Scientist: The target is a phosphohistidine phosphatase from Oceanospirillales, with this sequence: MRLLLLRHGEAGFNAISDEQRSLTESGRLRVLQMLKAHQPLLEGVERIIHSPYLRTCQTSDLVREVKPVEMLSLSQLTPESPPQQVIDWLTQQPDAVLMLVTHQPLIGDLVSLLCAGNLSRPEPMLPGSMAVIELEFPAAGLGTLQHLVR

The starting design is a 64-residue minibinder: QSALWRALRRLAEDSEDLDEEDEERIEELAEKLRETGGSTPELNEEVVKLIKKRRRRRRRRRRQ

Predicted complex (target, then binder):
Amino acid sequence: MRLLLLRHGEAGFNAISDEQRSLTESGRLRVLQMLKAHQPLLEGVERIIHSPYLRTCQTSDLVREVKPVEMLSLSQLTPESPPQQVIDWLTQQPDAVLMLVTHQPLIGDLVSLLCAGNLSRPEPMLPGSMAVIELEFPAAGLGTLQHLVR
Amino acid sequence: QSALWRALRRLAEDSEDLDEEDEERIEELAEKLRETGGSTPELNEEVVKLIKKRRRRRRRRRRQ
Repeated sequence: MRLLLLRHGEAGFNAISDEQRSLTESGRLRVLQMLKAHQPLLEGVERIIHSPYLRTCQTSDLVREVKPVEMLSLSQLTPESPPQQVIDWLTQQPDAVLMLVTHQPLIGDLVSLLCAGNLSRPEPMLPGSMAVIELEFPAAGLGTLQHLVR
Repeated sequence: QSALWRALRRLAEDSEDLDEEDEERIEELAEKLRETGGSTPELNEEVVKLIKKRRRRRRRRRRQ
């Protein structure tokens, strides 16, 4: 499985709740710029799975402008979700190439757990940055970080 | 095809760093997966052990 982990773009704080924070205009443009600059990395993506938060929905909409594929919301992709629950969910998926759109700290913990096999060094990921991991199987320590782009 | 089926197929196609018992186990696990129709925690654990064994032996071979 090739797994693409995208951290949502920069989001503003003018919102009634954390879940309703929207992407800033600069956050939107930087995500589009990154996706266009690295468009070959999107080859073969079958689905975009995103957190239910507005900023991850909006980031996923931007991905679809470059790679039009179906989107699905997944509650296990919220910032505070345990990374093992995401890994367990991945074991049940048919996708050969899959994109997850999520948040820190979860995204950094996923990279660390999949690639290093532990949570000791969460990957520092900027808003709108993307990690590409090659997984022999979705399990701790079986991942190889192929790309980290922004 | 599932992530588990793809992992088992890769193990069968690239088994140089696995012994005969492991190759027989790959076939047994493939049969069990066909019977269950899906992955289980037990099947996942067995496949992960085989992948890690192959990686350890491959690392040792490359250092020689």

Colleague: Every structure and binding outcome here is a computed prediction, not a laboratory measurement.

Scientist: The binder's Arg54 and Arg55 form salt bridges with the target's Glu136, and Arg55 also lies against Leu142 and hydrogen-bonds to the Gly141 and Leu142 backbone. Does changing arginine 54 to leucine and arginine 55 to alanine weaken the interaction?

Colleague: Yes, it greatly weakens the predicted interaction, so the starting design remains the incumbent. No reliable bound arrangement emerges, probably because neither replacement can pair with a carboxylate or donate a side-chain hydrogen bond.

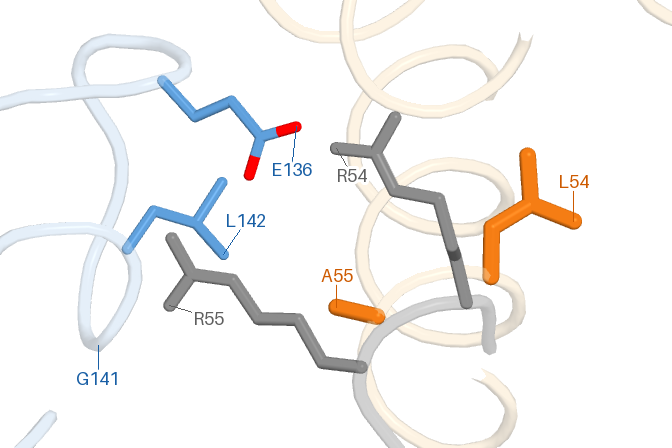
Arginine 54 to leucine and arginine 55 to alanine, laid onto the earlier pose near Glu136, Gly141 and Leu142, with old side chains gray, new ones orange and target residues blue. Dashes in these pictures mark polar contacts in a single prediction; the text goes by what most predictions agree on, which may be fewer bonds.

Scientist: Ala3 touches the target's Phe137 and Pro138, and Lys52 its Leu142. With alanine 3 to proline and lysine 52 to arginine, is the design a weaker or stronger partner?

Colleague: Stronger, the prediction suggests, and it becomes the incumbent. Pro3 keeps alanine's contacts and adds the target's Thr91 and Gln93, while Arg52 hydrogen-bonds to the Ala140 backbone. Proline is well tolerated at the start of a helix, and its ring may fill more space, but either substitution could be responsible.

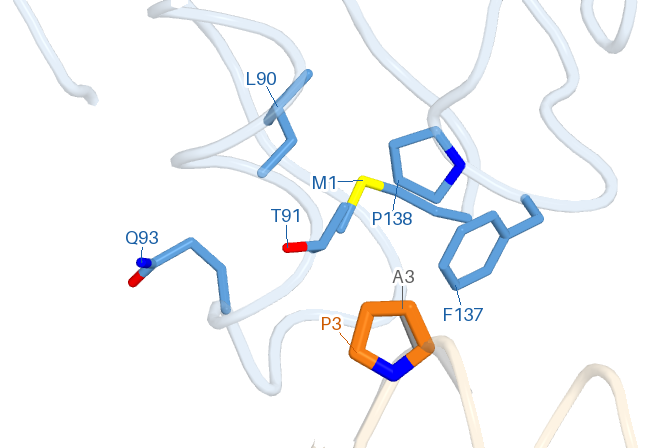
Alanine 3 to proline, with the target's Thr91, Gln93, Phe137 and Pro138.

Scientist: Leu4 rests on the target's Phe137, and Arg55 holds Glu136 and the nearby backbone. How do leucine 4 to methionine and arginine 55 to tyrosine change binding?

Colleague: They severely erode predicted binding. Met4 still meets Phe137, and Tyr55 hydrogen-bonds to Glu136 and touches Leu142. But arginine's salt bridge and backbone bonds disappear, and a neutral hydroxyl is probably a poor replacement.

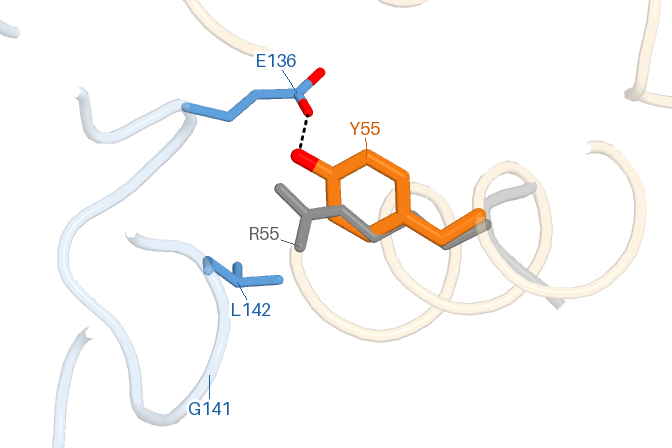
Arginine 55 to tyrosine, with the target's Glu136, Gly141 and Leu142.

Scientist: Next come leucine 4 to alanine, arginine 6 to leucine and valine 48 to alanine. Leu4 touches the target's Phe137, Arg6 bonds to its Pro94 and Asp95 backbone, and Val48 meets Phe137 and Leu142. Does this hurt binding?

Colleague: No, it is predicted to help, and all three carry forward. Ala4 only grazes Phe137, Leu6 leaves the target and Ala48 keeps just Phe137. However, the binder's Asn44 gains a hydrogen bond to the target's Thr91, and its Val47 reaches Phe137. Smaller side chains may let the helices settle differently.

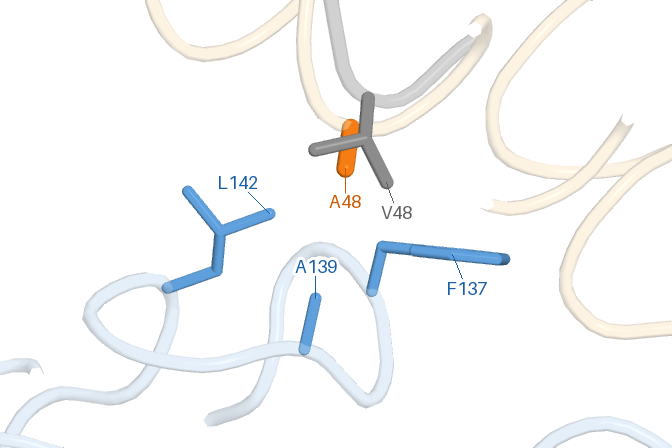
Valine 48 to alanine, with the target's Phe137, Ala139 and Leu142.

Scientist: Now Ala4 grazes the target's Phe137, Asn44 touches Phe137 and bonds to Thr91, and Arg54 pairs with Glu136. Do alanine 4 to valine, asparagine 44 to threonine and arginine 54 to glutamate weaken the interaction?

Colleague: Yes, sharply in the prediction, which finds no dependable pose. Glu54 would put a negative charge beside Glu136, and threonine may be too short to do asparagine's job. Their effects can't be separated from valine's.

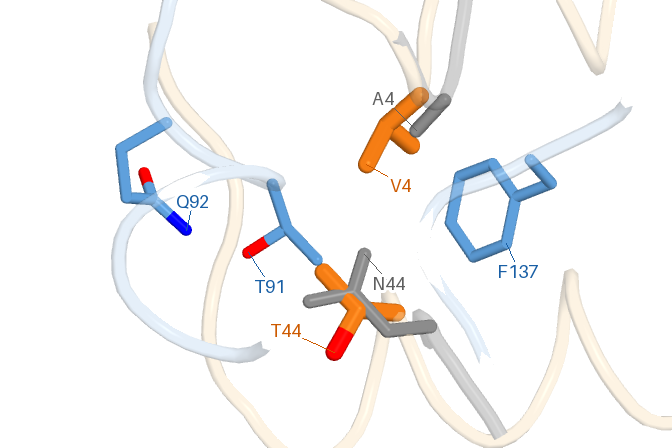
Asparagine 44 to threonine and alanine 4 to valine, with the target's Thr91, Gln92 and Phe137.

Scientist: Pro3 nestles among the target's Thr91, Gln93, Phe137 and Pro138, and Arg55 bridges to Glu136. Do proline 3 to histidine and arginine 55 to isoleucine make a weaker or stronger partner?

Colleague: Much weaker, it appears from the prediction. His3 keeps Phe137 and Pro138, reaches the target's Met1 and bonds to the Gln93 and Asp95 backbone. Ile55, though, only brushes Glu136 and Leu142, and the loss of arginine's polar bonds may outweigh anything histidine adds.

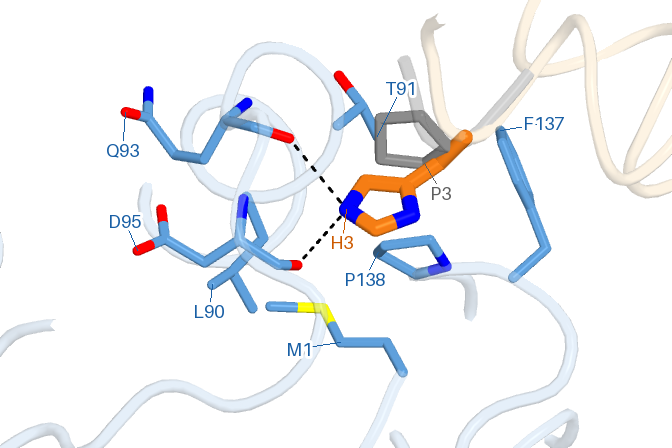
Proline 3 to histidine, with the target's Met1, Gln93, Asp95, Phe137 and Pro138.

Scientist: Returning to the arginines that pair with the target's Glu136, what do arginine 54 to aspartate and arginine 55 to lysine do?

Colleague: They erode modelled binding badly. Asp54 makes no lasting contact, and Lys55 keeps only a bond to the target's Gly141 backbone. The binder's Arg58 picks up Glu136, apparently without compensating. Lysine preserves charge but lacks the broad guanidinium group that can engage several partners at once.

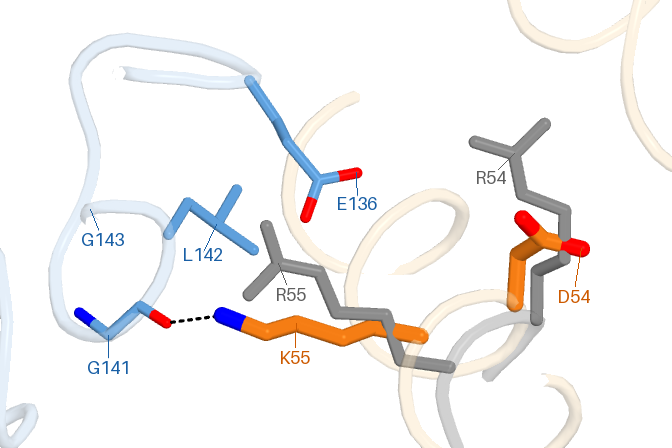
Arginine 54 to aspartate and arginine 55 to lysine, with the target's Glu136, Gly141 and Leu142.

Scientist: Arg10 skims the target's Glu136, while Ile51 sits against Glu136, Phe137 and Leu142. Do arginine 10 to histidine and isoleucine 51 to histidine hurt binding?

Colleague: Yes, predicted binding suffers greatly. His10 has no regular partner. His51 bonds to Glu136 and keeps Leu142 but loses Phe137, which suggests that a polar ring suits this greasy spot poorly.

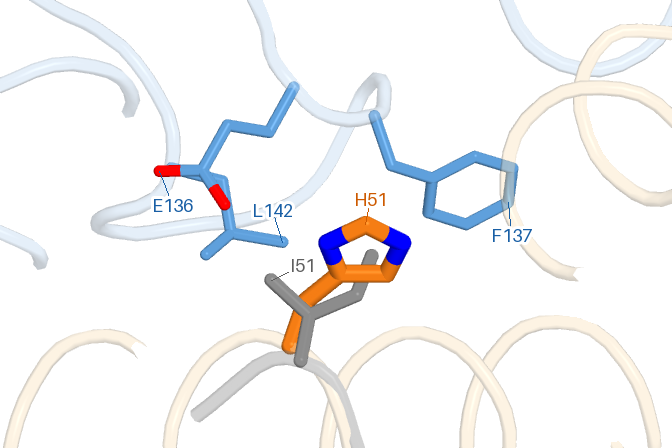
Isoleucine 51 to histidine, with the target's Glu136, Phe137 and Leu142.

Scientist: Gly38, in a binder loop, stays clear of the target, and Ala48 touches its Phe137. Do glycine 38 to arginine and alanine 48 to valine weaken the interaction?

Colleague: No, the predicted interaction tightens, giving a new incumbent. Arg38 also stays clear, while Val48 spans the target's Phe137, Ala139 and Leu142. Fuller hydrophobic packing is the likely reason, although an indirect effect of Arg38 remains possible.

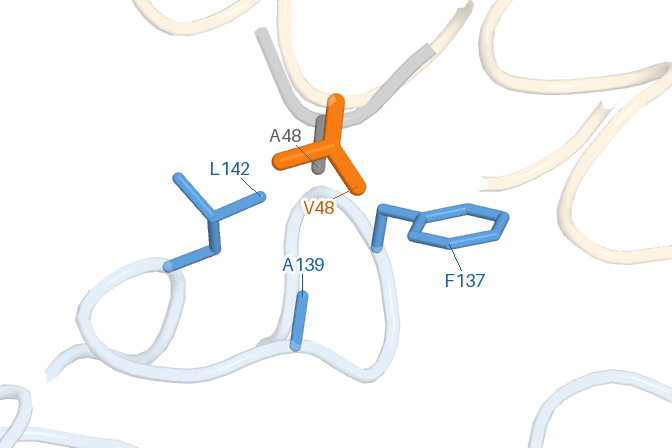
Alanine 48 to valine, with the target's Phe137, Ala139 and Leu142.

Scientist: Ala4 lightly touches the target's Phe137, and Arg10 its Glu136. With alanine 4 to glutamine and arginine 10 to glutamate, is the partner weaker or stronger?

Colleague: Weaker, as modelled. Gln4 lies against Phe137 and bonds to the target's Thr91 backbone, but the binder's Ser39 loses its backbone bond to the target's Gln92. Glu10 also sits near Glu136, where repulsion probably counts against it.

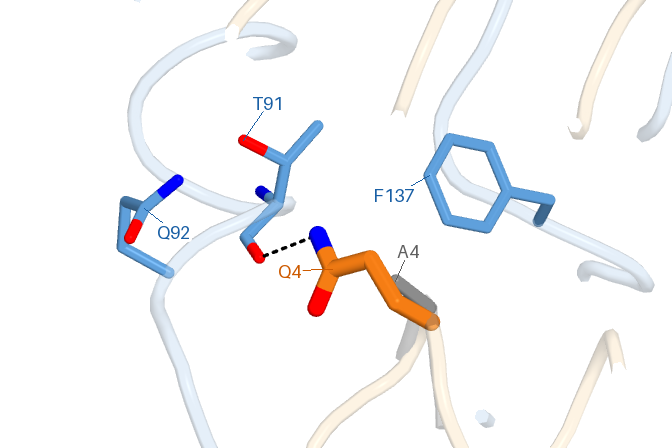
Alanine 4 to glutamine, with the target's Thr91, Gln92 and Phe137.

Scientist: Gln1 just reaches the target's Pro94, and Ile51 covers Glu136, Phe137 and Leu142. How do glutamine 1 to threonine and isoleucine 51 to glutamine change binding?

Colleague: Predicted binding falls steeply, and the binder can't be placed reliably. Since Gln1 is peripheral, the likelier cause is another polar side chain at position 51.

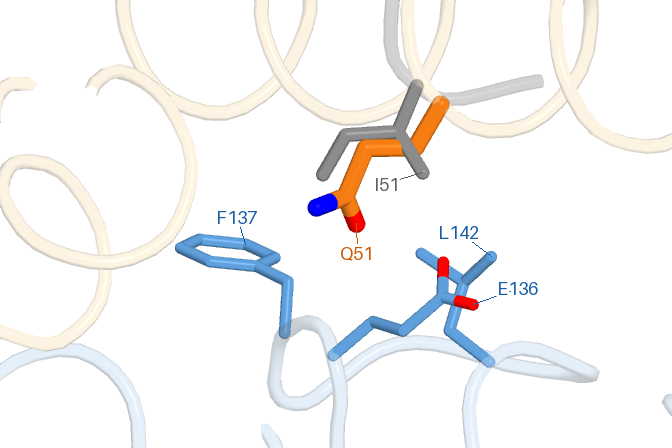
Isoleucine 51 to glutamine, with the target's Glu136, Phe137 and Leu142.

Scientist: Take glutamine 1 to arginine, arginine 52 to lysine and arginine 55 to glutamine. The old residues respectively graze the target's Pro94, bond to its Ala140 backbone, and hold Glu136, Gly141 and Leu142. Does that hurt?

Colleague: Yes, it hurts predicted binding. Arg1 still only grazes Pro94, Lys52 trades the backbone bond for contact with Leu142, and Gln55 scarcely reaches Glu136 or Leu142. The missing polar bonds plausibly explain the decline.

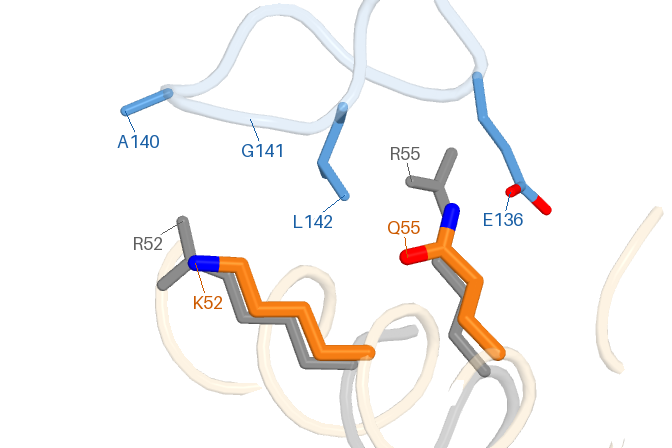
Arginine 52 to lysine and arginine 55 to glutamine, with the target's Glu136, Ala140, Gly141 and Leu142.

Scientist: Gln1 is at the edge of the target's Pro94, and Val48 fits against Phe137, Ala139 and Leu142. Do glutamine 1 to phenylalanine and valine 48 to tryptophan weaken the interaction?

Colleague: Yes, drastically, according to the prediction, and no trustworthy complex results. Tryptophan is probably too bulky for valine's space, though Phe1 may contribute.

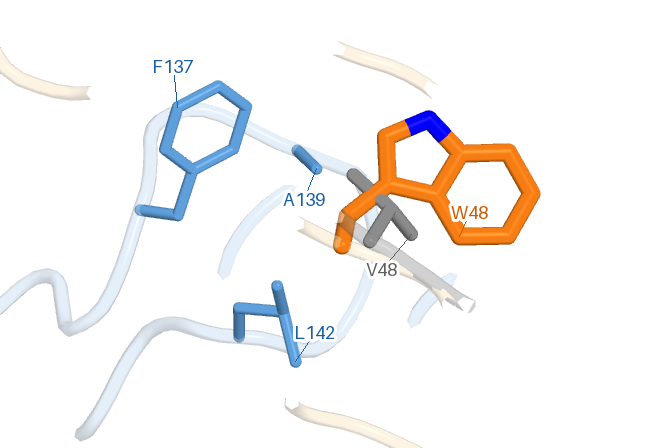
Valine 48 to tryptophan, with the target's Phe137, Ala139 and Leu142.

Scientist: Glu20, in the binder's second helix, is away from the interface, while Arg55 pairs with the target's Glu136. Do glutamate 20 to aspartate and arginine 55 to aspartate give a weaker or stronger partner?

Colleague: A weaker one is expected. Asp20 remains out of contact, and Asp55 brings like charge close to Glu136. The binder's Arg10 now forms a salt bridge with that glutamate, which may explain why the drop is milder than in several other designs lacking Arg55.

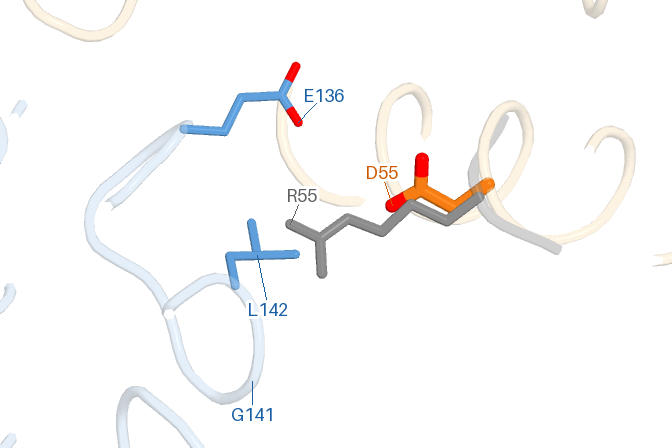
Arginine 55 to aspartate, with the target's Glu136, Gly141 and Leu142.

Scientist: Neither Leu6 nor Glu31 consistently touches the target. What do leucine 6 to arginine and glutamate 31 to arginine do?

Colleague: They boost predicted binding, and this design takes over as the incumbent. Arg6 regains the hydrogen bonds to the target's Pro94 and Asp95 backbone, which leucine's side chain cannot make. That is the visible explanation, although Arg31, without contacting the target, could help through overall charge or the binder's fold.

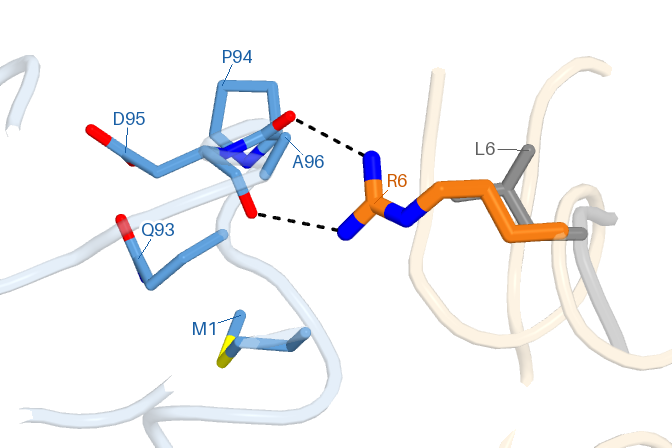
Leucine 6 to arginine, with the target's Pro94, Asp95 and Ala96.

Scientist: Pro3 contacts the target's Thr91, Phe137 and Pro138, and Ala4 skims Phe137. Do proline 3 to alanine and alanine 4 to leucine hurt binding?

Colleague: Yes, the predicted loss is large. Ala3 gives up Thr91. Leu4 presses on Phe137, as does the binder's Ala7, but its Val47 and Ile51 lose that ring. Restoring these starting residues may favor the first helix's contact at the third's expense.

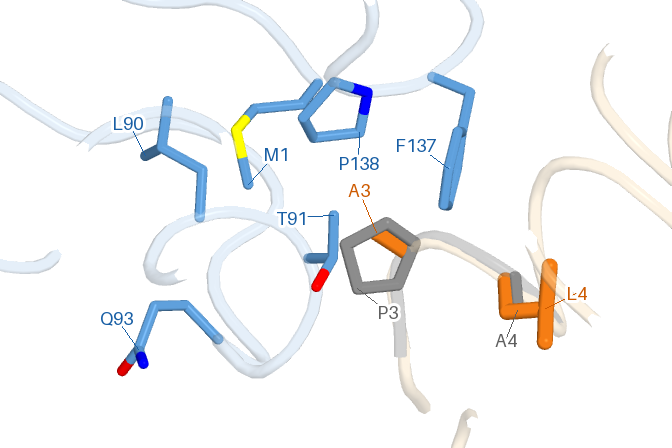
Proline 3 to alanine and alanine 4 to leucine, with the target's Thr91, Phe137 and Pro138.

Scientist: Pro3 and Val48 both touch the target's Phe137, and Val48 also meets Leu142. Do proline 3 to glycine and valine 48 to isoleucine weaken the interaction?

Colleague: Yes, the computed interaction is far weaker. Gly3 hardly reaches the target's Gln93 and Phe137, Ile48 exchanges Leu142 for Ala139, and the binder's Val47 and Ile51 again lose Phe137. Glycine's missing side chain, isoleucine's extra bulk or both could disturb the fit.

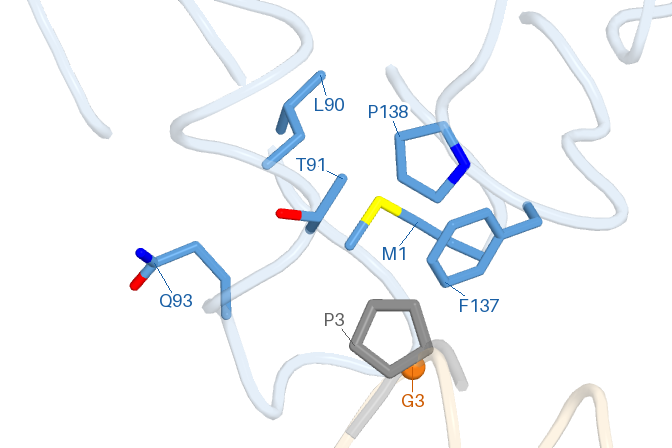
Proline 3 to glycine, with the target's Thr91, Gln93, Phe137 and Pro138.

Scientist: Arg6 bonds to the target's Pro94 and Asp95 backbone, and Arg54 pairs with Glu136. With arginine 6 to aspartate and arginine 54 to glutamine, is the partner weaker or stronger?

Colleague: Far weaker, the prediction indicates. Asp6 disengages, probably because a carboxylate cannot donate hydrogen bonds to backbone carbonyls, and neutral Gln54 only brushes Glu136. A new bond from the binder's Arg10 to the Glu136 backbone seems insufficient.

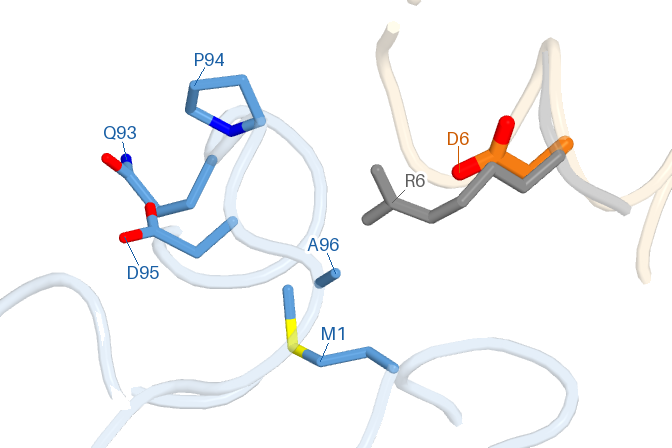
Arginine 6 to aspartate, with the target's Pro94, Asp95 and Ala96.

Scientist: Gln1 grazes the target's Gln93 and Pro94, Arg10 grazes Glu136, and Arg52 bonds to the Ala140 backbone. How do glutamine 1 to serine, arginine 10 to lysine and arginine 52 to glutamine change binding?

Colleague: They erode predicted binding heavily. Ser1 and Lys10 keep the same faint contacts, but Gln52 loses the backbone bond and merely skims the target's Leu142, while the binder's Ile51 slips off Phe137. Glutamine's shorter reach is a plausible cause.

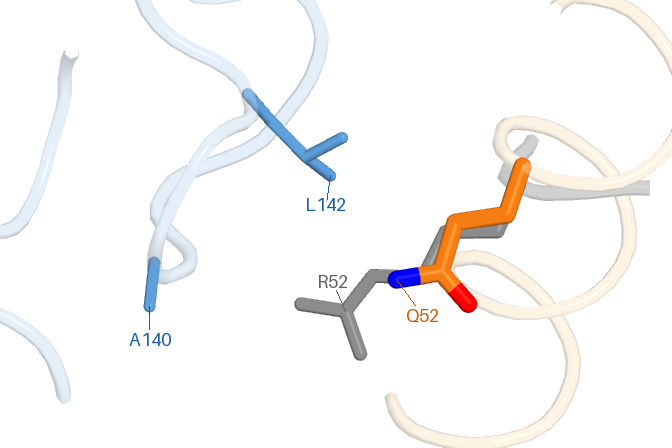
Arginine 52 to glutamine, with the target's Ala140 and Leu142.

Scientist: Which design comes out best overall?

Colleague: The incumbent that gained Arg6 and Arg31: QSPAWRALRRLAEDSEDLDEEDEERIEELARKLRETGRSTPELNEEVVKLIRKRRRRRRRRRRQ

It differs from the start by alanine 3 to proline, leucine 4 to alanine, glutamate 31 to arginine, glycine 38 to arginine and lysine 52 to arginine. It is predicted to bind far better, with a confidently modelled interface.

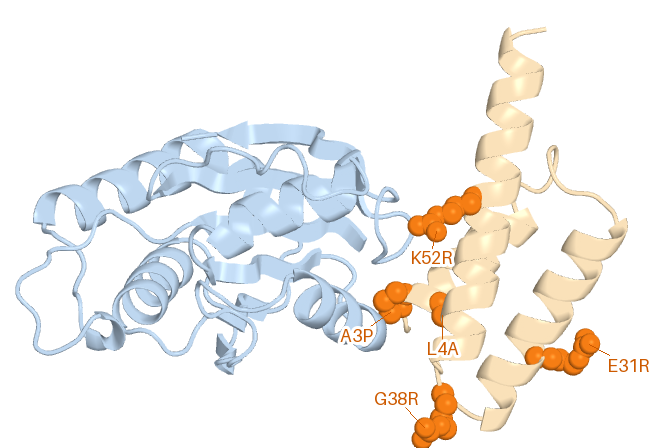
The final complex, with the target pale blue, the binder pale orange and side chains that differ from the start as orange spheres.

Scientist: So what does this target want from a binder?

Colleague: The predictions favor compact hydrophobic side chains around the target's Phe137 and Leu142, supplied by the binder's Pro3, Val47, Val48 and Ile51, with a small alanine at position 4. The binder's Asn44 also rests on Phe137, and its Ser39 makes a backbone bond with the target's Gln92.

Around that patch they favor arginines: 54 and 55 for salt bridges to the target's Glu136, and 6, 52 and 55 for hydrogen bonds to its loop backbones at Pro94 and Asp95, Ala140, and Gly141 and Leu142 respectively.

Substitutions always came in groups, so individual credit is uncertain. Still, the predictions argue against replacing those arginines, placing acids near Glu136, making position 51 polar, enlarging positions 4 or 48, or shrinking position 3.